# Substitutions in a nanobody against a Nocardioides anti-anti-sigma regulatory factor

The target is an anti-anti-sigma regulatory factor from Nocardioides.

Target sequence: MGTITWEAGQHRLRLAGRFEEGDRGAVEDALAAIGDPGPVFIVDLTAVDSLDPSVVEILAACERAEGCRVSVLRRSGSEVDRMLSERGA

Starting nanobody, numbered sequentially along the chain: EVQLQASGGGLVQAGGSLRLSCAASRSISDFAIMGWYRQAPGKQRELVASINSKGNTYYPDSVKGRFAISRDNAENTVYLQMNSLKPEDTAVYYCNTITRDGEEFWGQGTQVTVSS

The two are predicted to dock like this:
Amino acid sequence: MGTITWEAGQHRLRLAGRFEEGDRGAVEDALAAIGDPGPVFIVDLTAVDSLDPSVVEILAACERAEGCRVSVLRRSGSEVDRMLSERGA
Amino acid sequence: EVQLQASGGGLVQAGGSLRLSCAASRSISDFAIMGWYRQAPGKQRELVASINSKGNTYYPDSVKGRFAISRDNAENTVYLQMNSLKPEDTAVYYCNTITRDGEEFWGQGTQVTVSS
Repeated sequence: MGTITWEAGQHRLRLAGRFEEGDRGAVEDALAAIGDPGPVFIVDLTAVDSLDPSVVEILAACERAEGCRVSVLRRSGSEVDRMLSERGA
Repeated sequence: EVQLQASGGGLVQAGGSLRLSCAASRSISDFAIMGWYRQAPGKQRELVASINSKGNTYYPDSVKGRFAISRDNAENTVYLQMNSLKPEDTAVYYCNTITRDGEEFWGQGTQVTVSS
């Protein structure tokens, strides 16, 4: 599993490396733990090498949700970007 | 490369108001989040307001209800309206952005001094 790092001072959750279907629970837990830290934060995927589609769906659903305070960052044109865009994120 | 120009600082009496501006060298529609931070001598830099691309805002309790962040996409500028200023708000104020590609940029500081 890749790494998940919380940067409280910038309200930024960073994911790096590779995330597979089995890593879904860890990503959900991280999002739930910071889901109430305030009205604005960032999930930063710019250092992610690959994401399983089930993990992509969690992040896309989070960004789509009404009242969602999260911005999901990714490199423009990356595979992660395409996967998120396909899911309305 | 993004350049941020913070301005609007100055000397103001307690209870007064001040509006800071942060002008960006490119479209702020490309920014994931913009924020205002402050740092007093001998203290750590602290976030005092942020706004994301969806318009959601955040304020710590120390300034909530007194400070308001806003953005003007046509002017490529983010503002910080500071009301009911207190001497403890005295600090150098910095604006900052994280772009949609995850790159972080900082403006130069502007001094705010609140006299009692």

All structures and binding outcomes here are computational predictions, and none has been measured.

## N to H at position 56

The binder's N56, in CDR2, rests against target R69. Judged against the starting design, histidine confers essentially no change in predicted binding. It keeps that contact and hydrogen-bonds to the target backbone at E66 and C68, but binder K54 loses its bond to target V70, perhaps offsetting the benefit.

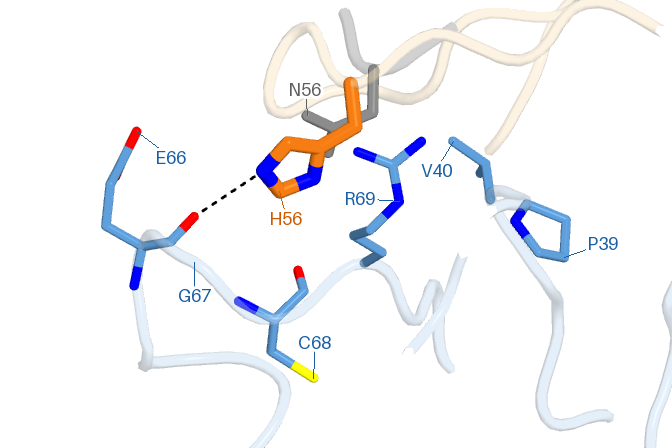
N to H at position 56 (old side chain gray, new orange), with target E66, C68 and R69 in blue. Dashes in these pictures mark polar contacts in a single prediction; the description keeps to bonds found in a majority of the models.

## N to Q at position 52

In CDR2, N52 touches target V40 and hydrogen-bonds to the backbone of target R69. The predicted outcome for glutamine, compared with the starting design, is a loss. No reliable pose emerges; the extra methylene may carry the amide past its partner.

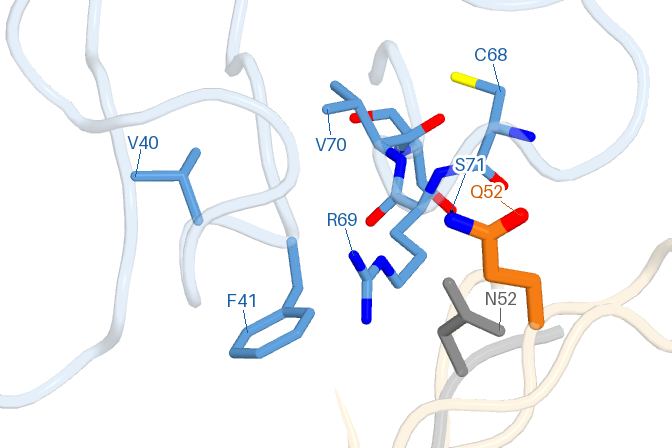
N to Q at position 52, with target V40, F41 and R69.

## A to Y at position 32

A32, in CDR1, lies against target L73. Tyrosine is a predicted setback. The variant cannot be placed with confidence, possibly because the ring needs more room than alanine occupies.

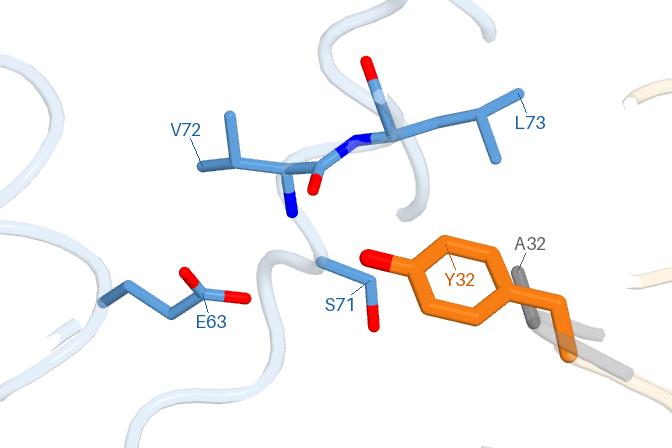
A to Y at position 32, with target S71, V72 and L73.

## T to Y at position 57

T57, in CDR2, only grazes target V40. Against the starting design, tyrosine leaves predicted binding about the same. Its backbone hydrogen-bonds to target R69, while binder Y58 loses target G38, apparently an even trade.

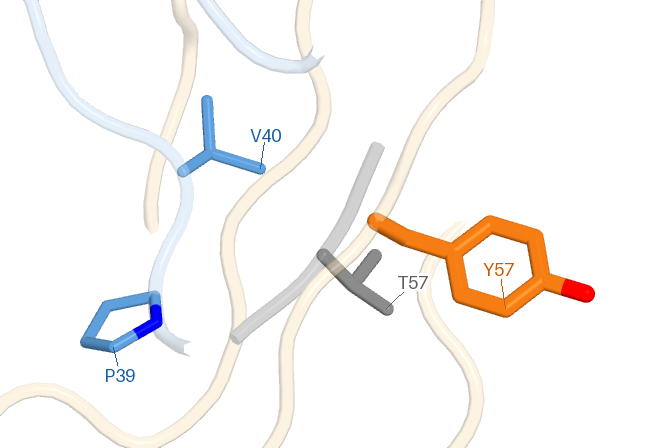
T to Y at position 57, with target P39 and V40.

## K to Y at position 54 and I to L at position 98

K54, in CDR2, touches target E63 and hydrogen-bonds to the target backbone at E63 and V70; I98, in CDR3, meets target I42. The computed outcome for the pair is a loss, with no dependable pose. Removing lysine's hydrogen bonds could be responsible, but neither substitution is isolated.

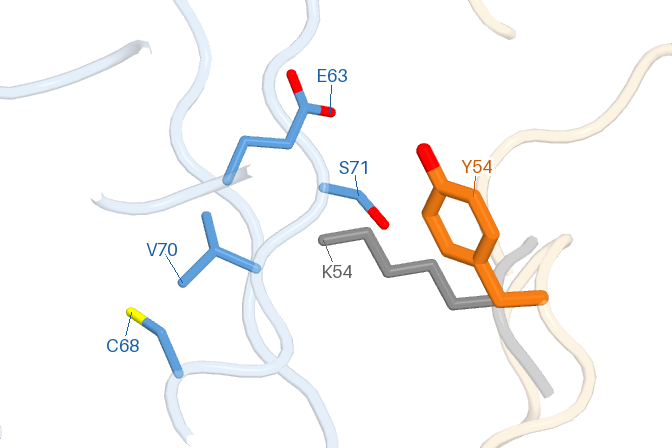
K to Y at position 54, with target E63, C68 and V70.

## R to Y at position 100

R100, in CDR3, brushes target L73 and R74. Tyrosine amounts to a neutral change in the prediction. A main-chain hydrogen bond forms with target R74, but the ring finds no steady packing, and binder K54 loses its bond to target V70.

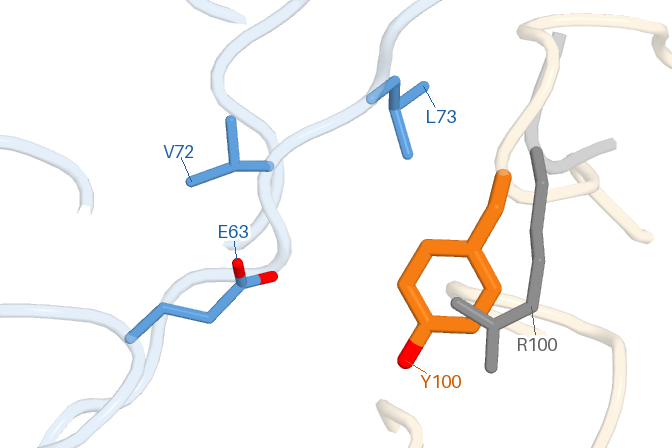
R to Y at position 100, with target E63, V72 and L73.

## I to P at position 33

I33, in CDR1, sits against the hydrophobic target residues V40 and I42. Relative to the starting design, proline confers diminished predicted binding. No trustworthy pose results; proline may both reduce the packing and distort the backbone.

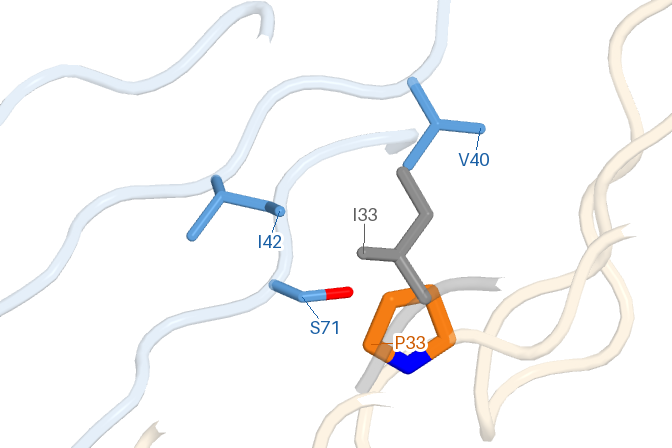
I to P at position 33, with target V40, I42 and S71.

## R to W at position 100

Tryptophan replaces the binder's R100, which only skims target L73 and R74. The predicted outcome is a gain, and this variant becomes the best design so far. W100 makes the same main-chain bond to target R74 as tyrosine but also packs against target S71 and L73, suggesting that its larger ring makes the difference. Binder A32, K54 and Y58 give up contacts with target L73, V70 and G38, respectively.

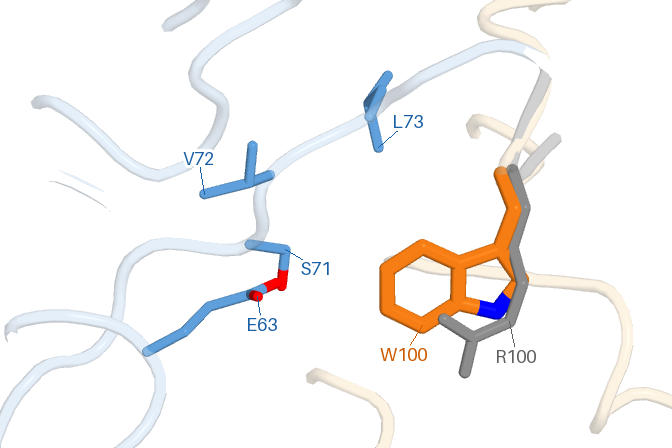
R to W at position 100, with target S71, V72 and L73.

## N to S at position 52 and Y to L at position 58

In the W100 design, N52 lightly touches target R69 and S71, and binder Y58 leans on target F41. Together the substitutions are a predicted improvement, and both are carried forward.

Binder L58 contacts target H11, P39 and F41, and binder S50, S52 and N56 also gather around F41. The backbone of binder T57 bonds to target R69, although K54 loses its bond to target E63 and W100 leaves target S71. Smaller side chains may let CDR2 close around the phenyl ring, but this variant cannot divide the credit.

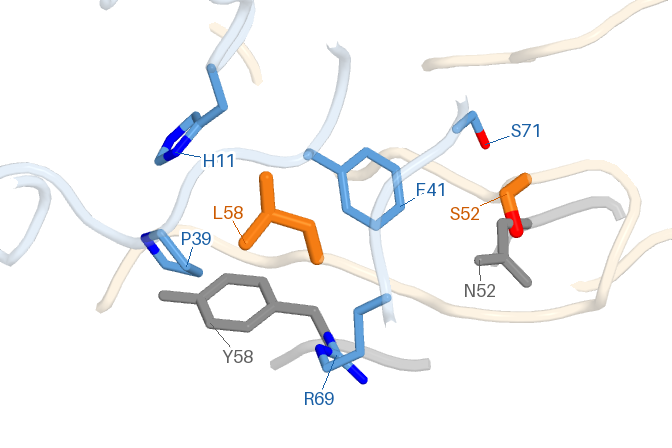
N to S at position 52 and Y to L at position 58, with target H11, P39 and F41.

## L to Y at position 58

Tyrosine returns in place of binder L58, which touches target H11, P39 and F41. Judged against the best design so far, it confers greatly diminished predicted binding. Y58 misses H11, binder N56 leaves F41, and binder T57 and W100 lose their backbone hydrogen bonds, despite new contacts elsewhere. The bulkier ring probably changes how the loops sit.

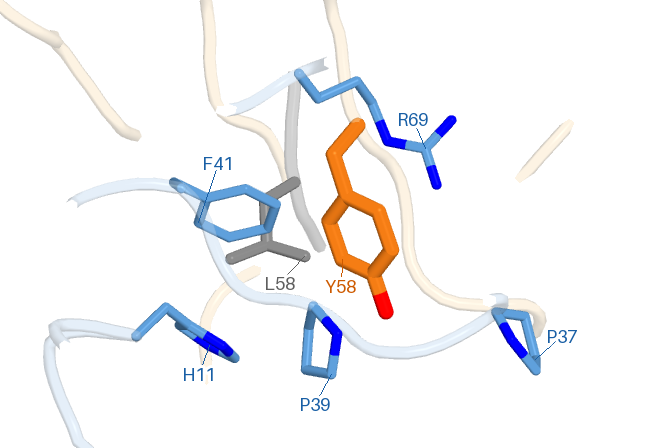
L to Y at position 58, with target H11, P39 and F41.

## N to H at position 56, alongside S52, L58 and W100

Binder N56 now lies against target F41 and R69. The computed outcome for histidine is a gain, and it is retained. H56 keeps those contacts, adds target G67 and hydrogen-bonds to the target backbone at E66 and C68. Binder K54 gains bonds to the backbone of target C62 and E63, and I33 reaches target S71, while L58 loses target P39 and W100 loses target L73. Since this substitution is neutral in the starting design, its value seems to depend on how CDR2 is seated.

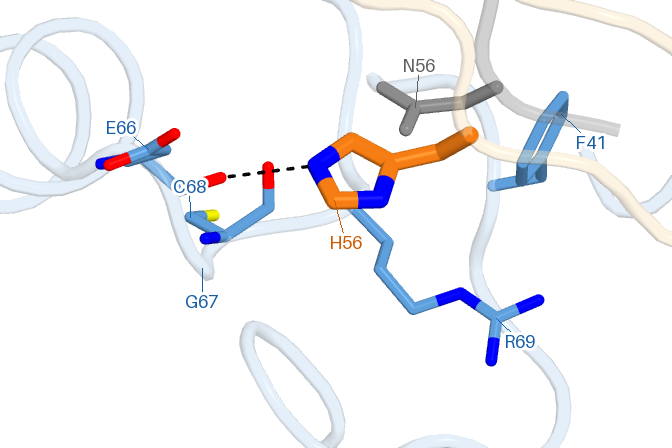
N to H at position 56, with target F41 and E66 through R69.

## L to M at position 58 and W to E at position 100

Binder L58 contacts target H11 and F41, while W100 rests on target V72 and shares a main-chain bond with target R74. The pair is a large predicted setback, leaving no credible pose. Placing a charge beside valine is a plausible cause, though methionine may contribute.

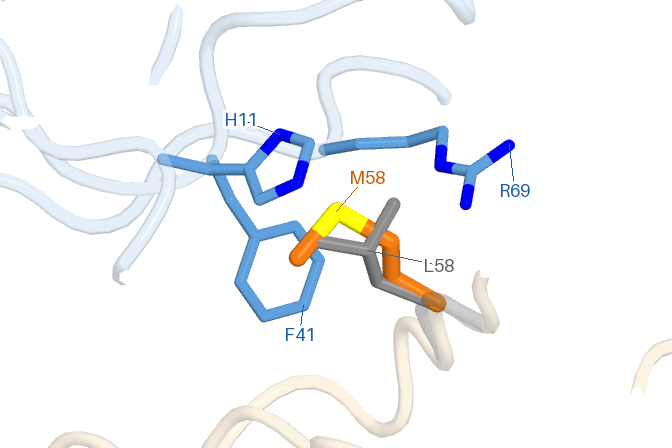
L to M at position 58, laid onto the earlier design's pose, with target H11, F41 and R69.

## I to F at position 33

Binder I33 fits against target F41, I42 and S71. Compared with the best design so far, phenylalanine confers much weaker predicted binding. The pose shifts: F33 meets target I42 and L73, and binder S50 and S52 leave F41. Binder K54 forms a salt bridge with target D81 but approaches the like-charged target R74. The ring appears too large for isoleucine's place.

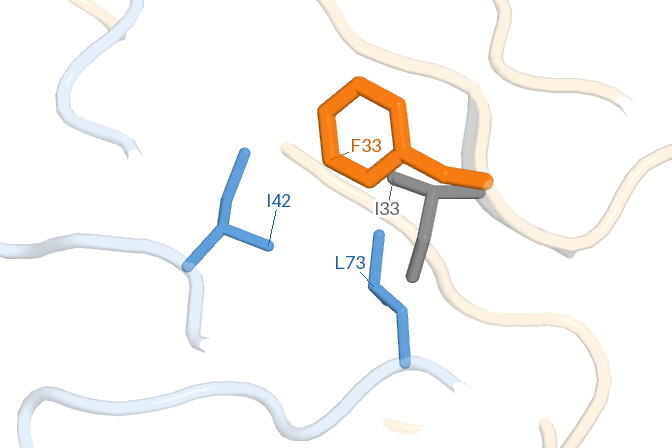
I to F at position 33, with the old binder laid onto the new pose beside target I42 and L73.

## S to N at position 52 and W to S at position 100

Binder S52 touches target F41, while W100 touches target V72 and bonds to target R74. The predicted outcome for this pair is a large loss. N52 hydrogen-bonds to target S71, and S100 keeps the main-chain bond without the packing. Binder I33, H56 and D101 also lose contacts. Either substitution could be responsible on this evidence alone.

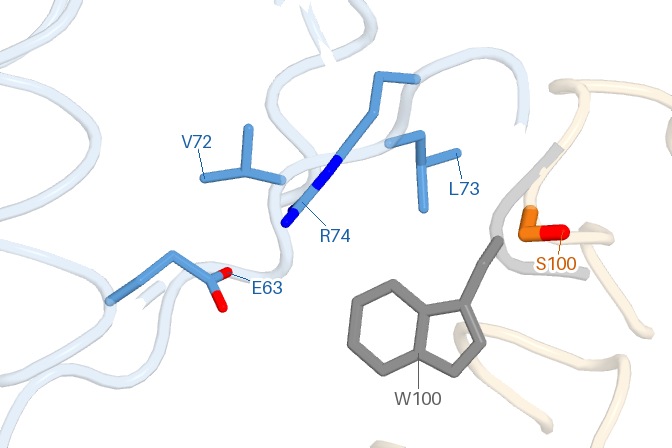
W to S at position 100, with target V72, L73 and R74.

## D to S at position 30

D30, in CDR1, has no persistent contact with the target. Serine is computed to be a neutral change. It makes no lasting contact either, which probably explains the tolerance.

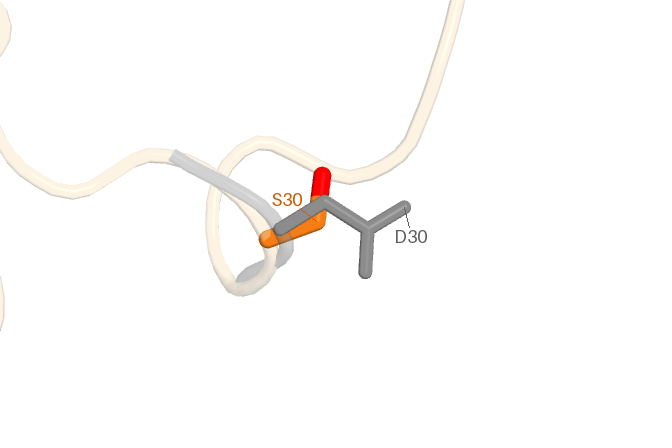
D to S at position 30, with no target residue near enough to draw.

## S to N at position 52

Here only binder S52, which touches target F41, is replaced. Asparagine confers no appreciable change in predicted binding, so serine stays. N52 keeps F41 and bonds to the backbone of target R69, while binder I33 loses target S71. This tolerance suggests that losing tryptophan drives the setback with S100, and that leucine drives the earlier paired gain.

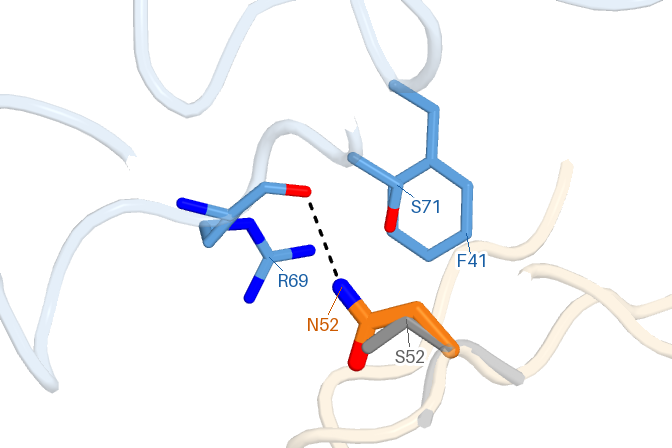
S to N at position 52, with target F41, R69 and S71.

## L to Y at position 58, alongside H56

With H56 present, binder L58 contacts target H11 and F41. The modelled outcome for tyrosine is a large loss. Y58 settles on target H11, P39 and V40 and, like binder S50 and S52, loses F41. Binder L47, I98 and W100 gain packing, which apparently cannot replace the cluster around that ring.

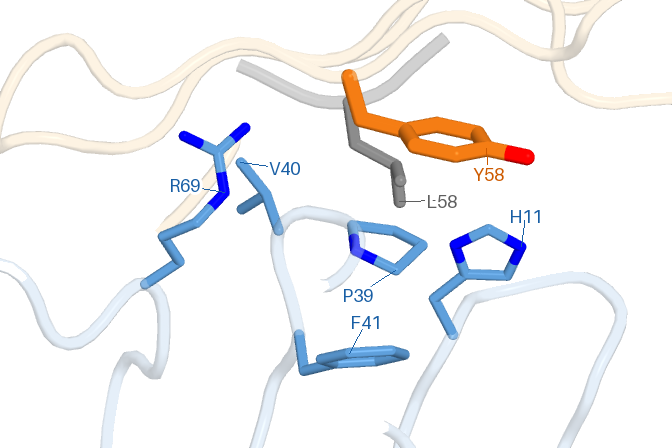
L to Y at position 58, with target H11, P39, V40 and F41.

## T to G at position 57

Binder T57 hydrogen-bonds through its backbone to target R69. Glycine is a major predicted setback, with no reliable pose. It could make the same bond in principle, so its flexibility may be what unsettles CDR2.

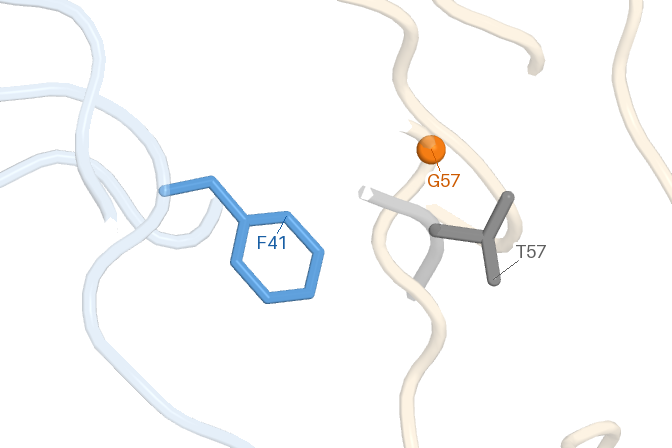
T to G at position 57, with target F41.

## The final design and what the target favors

The best design overall carries N to S at position 52, N to H at position 56, Y to L at position 58 and R to W at position 100. Its interface is confidently modelled, and its predicted binding is far better than that of the starting design.

Final sequence: EVQLQASGGGLVQAGGSLRLSCAASRSISDFAIMGWYRQAPGKQRELVASISSKGHTLYPDSVKGRFAISRDNAENTVYLQMNSLKPEDTAVYYCNTITWDGEEFWGQGTQVTVSS

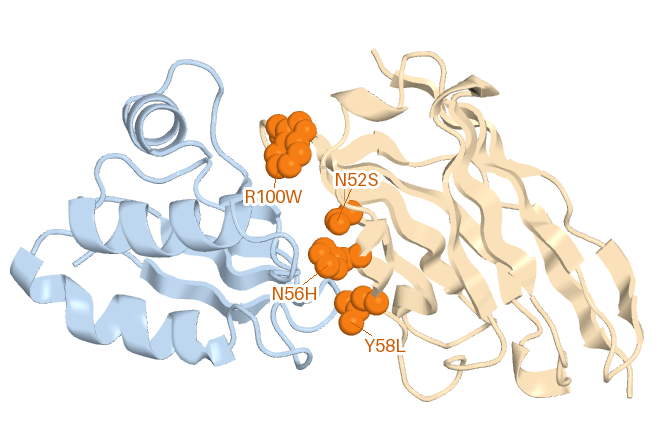
The final complex, with the target pale blue, the binder pale orange and substituted side chains as orange spheres.

The predictions favor a binder that surrounds target F41 using I33, S50, S52, H56 and L58. Branched aliphatic side chains suit positions 33 and 58, while position 52 accepts serine or asparagine. Once CDR2 is seated this way, binder K54 and H56 offer hydrogen bonds to the target backbone between C62 and C68, and the backbone of T57 holds target R69. In CDR3, tryptophan is favored at position 100, where it adds packing to a main-chain bond with target R74. Binder Y37, D101 and E104 contact target Q10, S76 and R12, respectively, though alternatives there are untested.

The predictions argue against aromatic bulk at binder positions 32, 33 and 58, proline at 33, glutamine at 52 and glycine at 57. Less certainly, because the evidence comes from paired substitutions, they also discourage tyrosine at 54 and serine or glutamate at 100.